Replacements in a nanobody against a translation elongation factor-like protein

The target is the translation elongation factor-like protein of Velamenicoccus archaeovorus.

Target sequence: MAEKEIGVISHYFGKVSVGIIALNDTLKAGETIHIKGAHDDFMQKVESMQIEHADVKEAKKGDAVGIKVAHPVHEHDKVYKIIA

Starting nanobody, numbered sequentially along the chain: QVKLQESGGGLVQPGESLTLSCAVSVRISSRFALGWYRQAPGKQREMVASISGSGRTYYLDSVKGRFTVSRDNTKNTVKLQMNSLKPEDTAIYYCNALYVYSGSWKQYWGQGTQVTVSS

All structures and outcomes here come from computation, not laboratory measurement.

1. S52N, in the binder's CDR2, is predicted to impair binding. Asparagine offers a longer polar group than serine, but neither this design nor the starting one can be placed reliably on the target, so contacts cannot explain the difference.

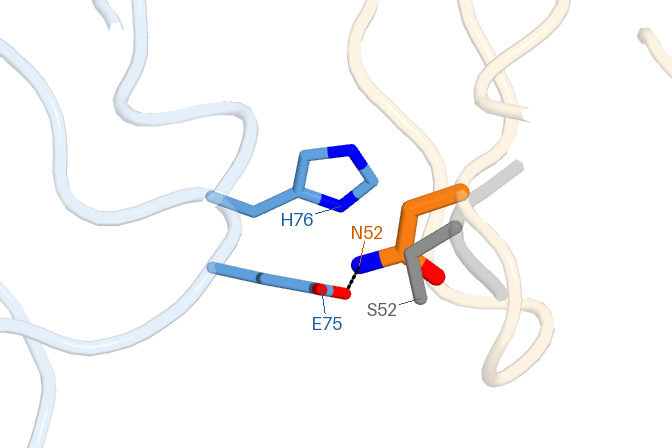
S52N near target Glu75 and His76, with the old side chain gray, the new one orange and target residues blue. Throughout, dashed lines are the polar contacts of just the one model drawn; the text counts only contacts that most of the models share.

2. Y58W, also in CDR2, is predicted to improve binding and is carried forward. The binder now takes up a defined position, in which its Trp58 hydrogen-bonds to target Glu5 and rests against target Val8 and His76. The indole probably suits this patch by combining a broad nonpolar face with an NH donor.

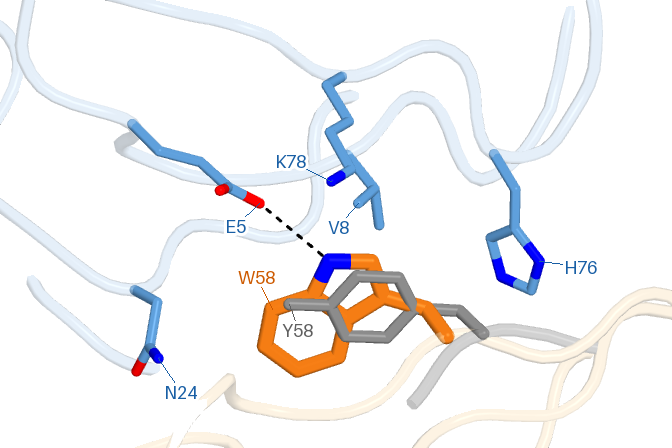
Y58W near target Glu5, Val8 and His76.

3. W58S is predicted to impair binding relative to the best design so far. Serine is too small to cover target Val8 and His76 as the indole does, and probably too short to reach Glu5. The binder's placement becomes uncertain again.

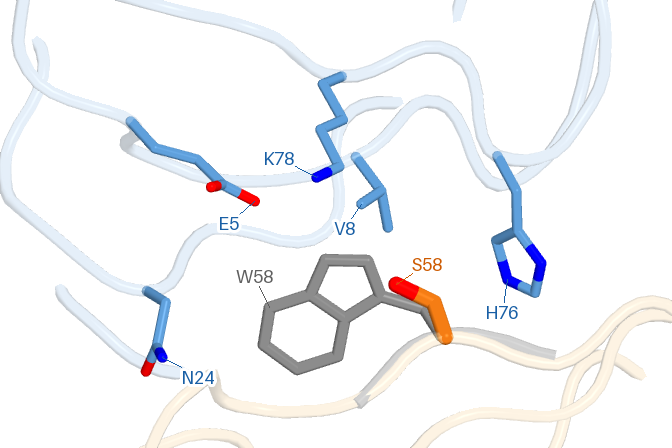
W58S overlaid on the earlier pose, near target Glu5, Val8 and His76.

4. In CDR3, Q107D is predicted to impair binding greatly. Binder Gln107 hydrogen-bonds to the backbone of target Gly62 and Ala64 and lies against Asp63 and Ala64. The new design has no reliable arrangement, plausibly because aspartate is shorter, lacks the amide donor and brings negative charge toward target Asp63.

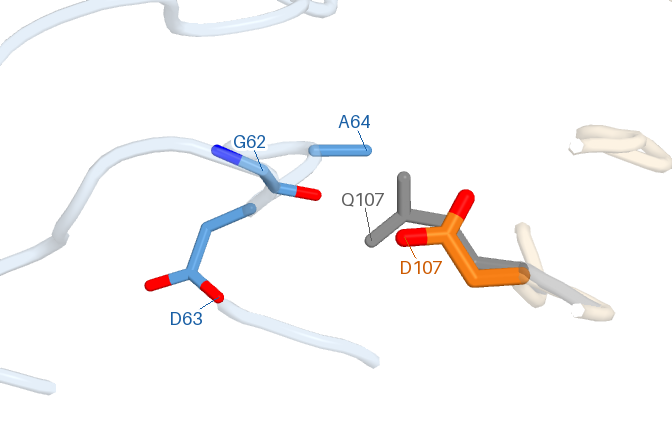
Q107D overlaid on the earlier pose, near target Gly62, Asp63 and Ala64.

5. V100A+S104G+Q107Y is predicted to impair binding severely. Beforehand, binder Val100 sits against target His11 and Phe13, binder Ser104 hydrogen-bonds to target His53, and binder Gln107 holds the target backbone. The replacements shrink a nonpolar group, remove a hydroxyl and exchange an amide for a ring. Any of them could explain why the complex is no longer well defined.

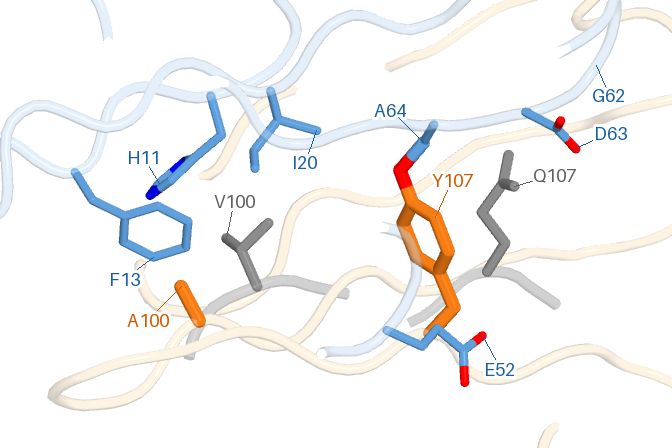
V100A and Q107Y near target His11, Phe13, Gly62 and Ala64.

6. With S52A, the prediction is impaired binding. Binder Ser52 touches and hydrogen-bonds to target Glu75. Alanine lacks only the hydroxyl, so the loss of that donor is a likely reason for the unsettled complex.

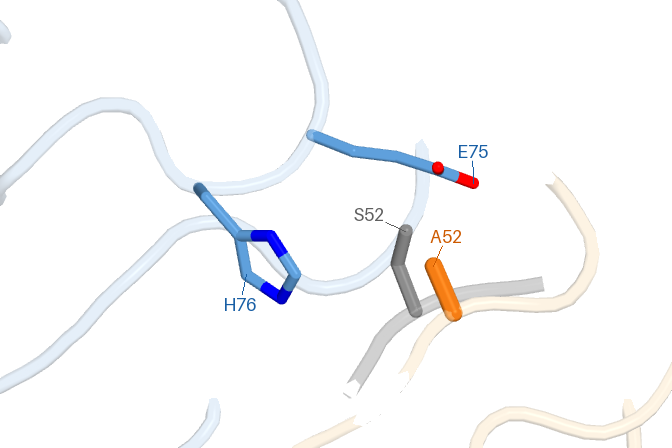
S52A near target Glu75 and His76.

7. The CDR3 combination L98I+G103S+Q107D is predicted to impair binding greatly. Binder Leu98 had rested on target Ala64, and binder Gly103 had grazed target Phe13 and His53. The new contacts cannot be assigned. Q107D is damaging alone and may be explanation enough, leaving the other two replacements unresolved.

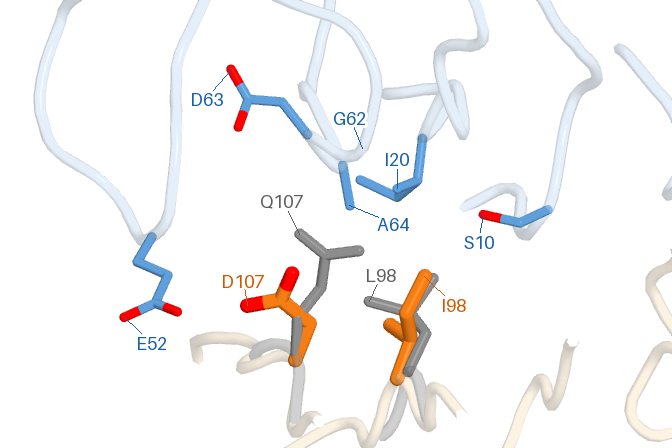
L98I and Q107D overlaid on the earlier pose, near target Ile20, Gly62, Asp63 and Ala64.

8. R56V+T57M+W58F, in CDR2, is predicted to impair binding. Binder Arg56 had hydrogen-bonded to the backbone of target Glu75 and, through its own backbone, to target His76, which binder Thr57 only brushed. Valine lacks arginine's reach, and phenylalanine cannot donate tryptophan's hydrogen bond to target Glu5. No clear binding position emerges, and the three effects cannot be separated.

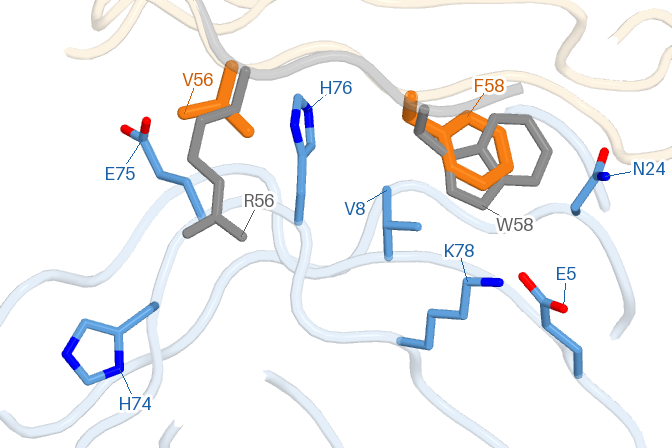
R56V and W58F near target Glu5, Val8, Glu75 and His76.

9. G103Y is predicted to improve binding and joins Y58W in the best design so far. Where glycine merely grazed target Phe13 and His53, binder Tyr103 lies against target Phe13, Lys15 and Val16. Its ring probably covers nonpolar surface that glycine leaves open, which may include the lysine's hydrocarbon stem.

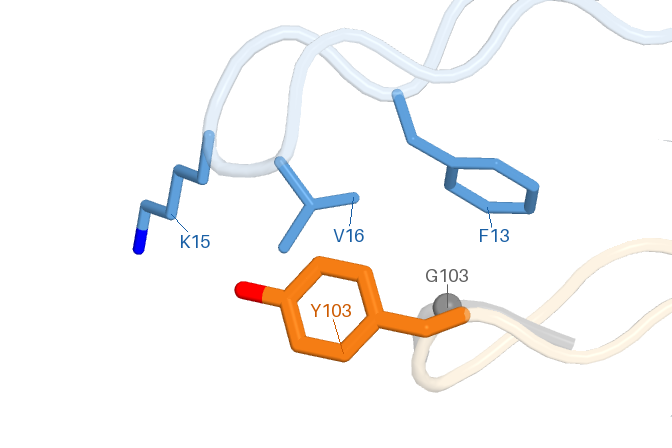
G103Y near target Phe13, Lys15 and Val16.

10. A33K, in CDR1, is predicted to leave binding about the same and is set aside. Alanine has no steady contact, whereas lysine touches and hydrogen-bonds to target His11 and forms a salt bridge with target Glu75. However, binder Ser52 loses its hold on Glu75, and binder Met47 its packing against target Asn24. Gains and losses appear to cancel.

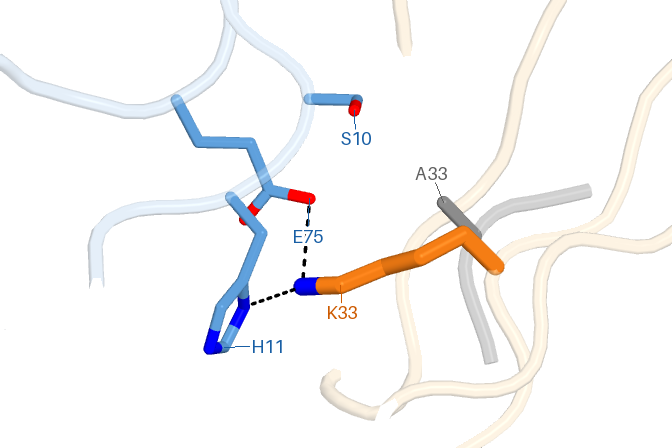
A33K near target Ser10, His11 and Glu75.

11. R56K+S104T+K106R leaves predicted binding essentially unchanged and is not retained. Binder Lys56 keeps the contacts with target His76 but loses the hydrogen bond to the Glu75 backbone. Binder Thr104 engages target His53 as serine did, and binder Arg106, like lysine, only skims target Glu52. These conservative replacements preserve most of the chemistry.

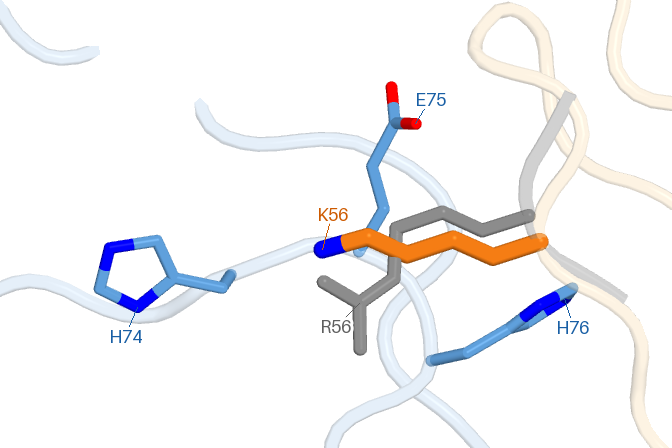
R56K near target His74, Glu75 and His76.

12. The reversion W58Y is predicted to impair binding sharply. Without the indole against target Glu5, Val8 and His76, the binder has no dependable position, even with its Tyr103 present. An aromatic ring alone seems insufficient, suggesting that tryptophan's size or donor geometry matters.

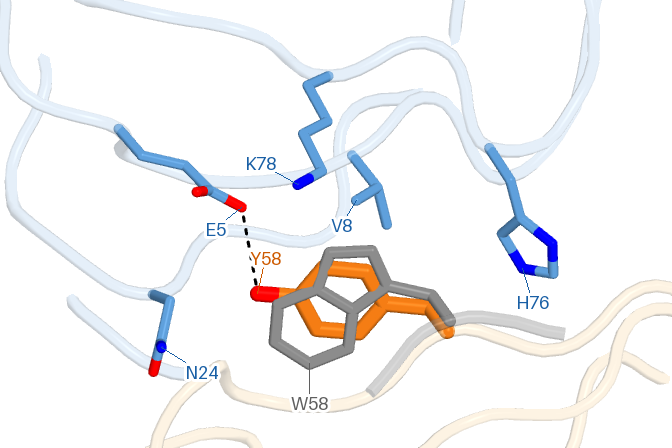
W58Y near target Glu5, Val8 and His76.

13. L98F is predicted to impair binding greatly. Binder Leu98 fits against the small target Ala64. A larger, rigid ring may crowd this spot, although the resulting complex is too uncertain to confirm a clash.

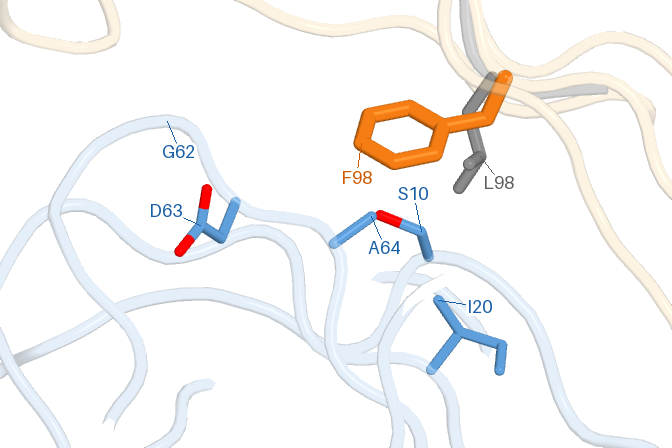
L98F overlaid on the earlier pose, near target Ser10, Ile20 and Ala64.

14. S50L+R56K+K106R is predicted to improve binding, and all three replacements are kept. In CDR2, Leu50 trades serine's hydrogen bond to target His76 for light contact with target Val8, Ala22 and His76. Binder Arg106 now packs against target Glu52 and forms a salt bridge with it. Binder Lys56 still touches His76 but loses arginine's hydrogen bonds, and binder Ser52 loses its packing against target Glu75. Comparison with design 11 suggests a role for Leu50, but no design isolates it.

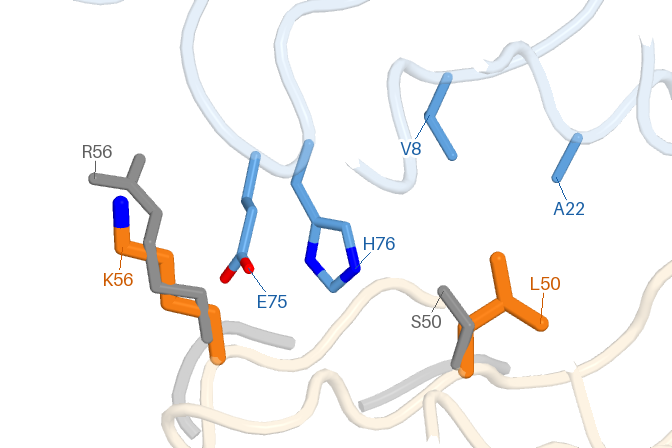
S50L and R56K near target Val8, Ala22, Glu75 and His76.

15. L50H+S54G+W105I is predicted to impair binding severely. In CDR3, Trp105 had spanned target Phe13, Ile20, Gln50, Ala64 and Gly66 and hydrogen-bonded to the Ala64 backbone. Isoleucine offers neither that breadth nor a side-chain donor. The binder also loses the Ser54 hydroxyl that bonded to target Glu75 and becomes more polar at position 50, so its failure to settle cannot be assigned to one replacement.

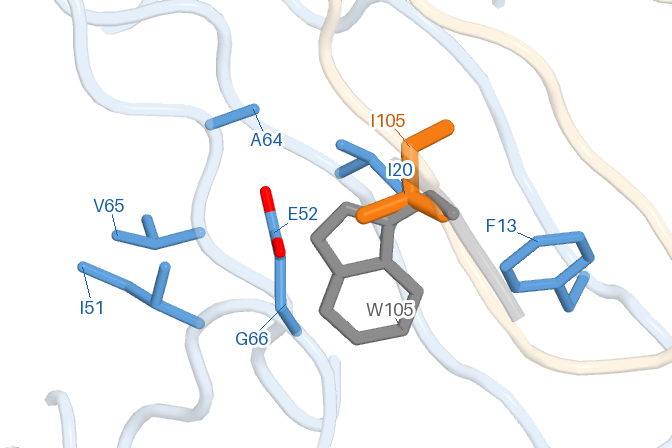
W105I near target Phe13, Ile20, Ala64 and Gly66.

16. For L98V, the prediction is greatly impaired binding. Valine still touches target Ala64, but binder Trp105 loses its packing there, and binder Gln107 no longer lies against target Asp63 and Ala64, though it gains a backbone hydrogen bond to target Glu52. The shorter, beta-branched side chain seems to disturb the seating of its neighbors.

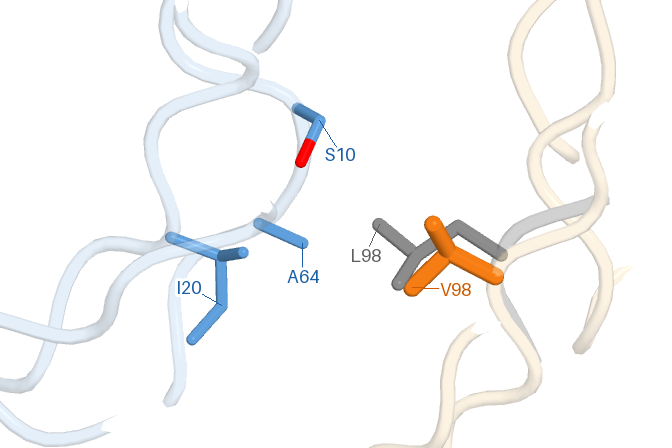
L98V near target Ser10, Ile20 and Ala64.

17. S52E+S54H+R106F is predicted to impair binding strongly. Binder Ser52 and Ser54 had both hydrogen-bonded to target Glu75, and binder Arg106 had paired with target Glu52. No trustworthy arrangement remains. The new glutamate may repel Glu75, histidine may crowd it, and phenylalanine cannot form a salt bridge.

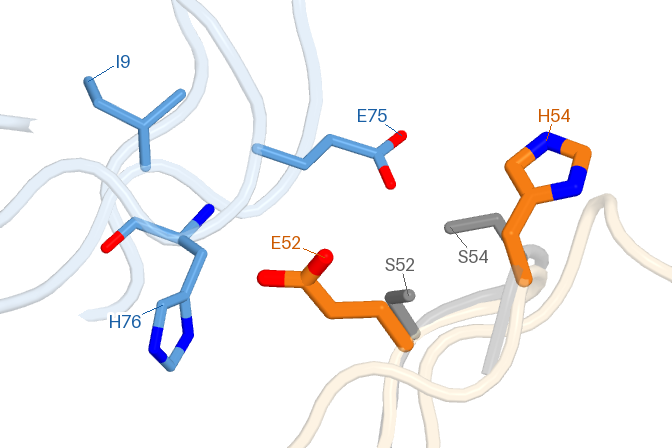
S52E and S54H near target Ile9, Glu75 and His76.

18. A33K, now made in design 14, is predicted to improve binding and is kept. Unlike alanine, binder Lys33 again touches and hydrogen-bonds to target His11 and forms a salt bridge with target Glu75. Binder Ser52 and Ser54 lose their hydrogen bonds to Glu75, but Ser52 regains packing there, and binder Met47 stays against target Asn24. That packing may explain the difference from design 10.

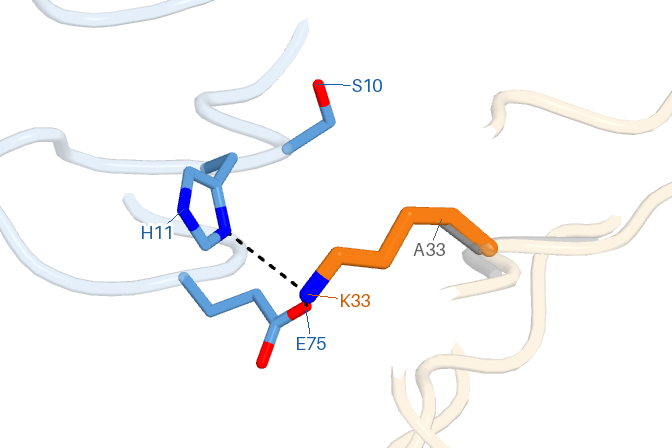
A33K near target Ser10, His11 and Glu75.

19. S102G, in CDR3, is predicted to make little difference to binding and is not adopted. Serine has no steady contact and glycine only brushes target Phe13, so there seems little to gain or lose.

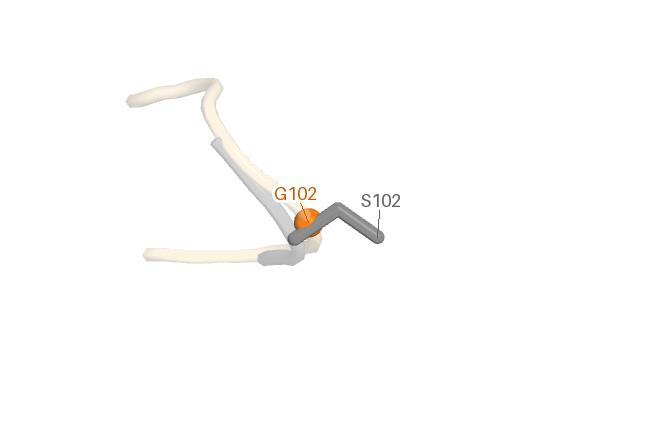
S102G, with no target residue close enough to be drawn.

The best design overall is design 18, carrying A33K+S50L+R56K+Y58W+G103Y+K106R. Together these replacements are predicted to improve binding greatly over the start, and the modelled interface is well defined.

Final sequence: QVKLQESGGGLVQPGESLTLSCAVSVRISSRFKLGWYRQAPGKQREMVALISGSGKTWYLDSVKGRFTVSRDNTKNTVKLQMNSLKPEDTAIYYCNALYVYSYSWRQYWGQGTQVTVSS

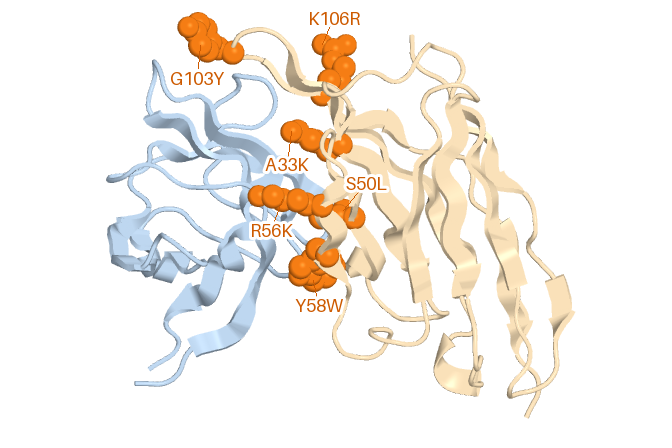
The final complex, with the target pale blue, the binder pale orange and the side chains that differ from the start as orange spheres.

The predictions favor large aromatic side chains at three binder positions: Trp58 on target Val8, Tyr103 on target Phe13, Lys15 and Val16, and Trp105 across the target surface around Phe13, Ile20 and Ala64. Nearby, they favor leucine at binder position 98 and a glutamine at 107 that can hydrogen-bond to the target backbone. Binder Val100 adds nonpolar contact with target His11, and a small hydroxyl side chain at 104 suits target His53. The binder's framework also contributes, with Met47 on target Ala22 and Asn24, and Tyr37 and Trp109 on target Gly62.

Opposite the target's acidic residues, the predictions favor donors and positive charge. Binder Lys33 and Ser52 face target Glu75, although the lysine's benefit appears only alongside S50L+R56K+K106R. Binder Arg106 faces target Glu52, keeping only a packing contact in the final model. The predictions argue against smaller side chains at binder position 58, phenylalanine or valine at 98, and aspartate at 107. They also disfavor alanine or asparagine at 52, at least in the designs without Lys33 where these are tried.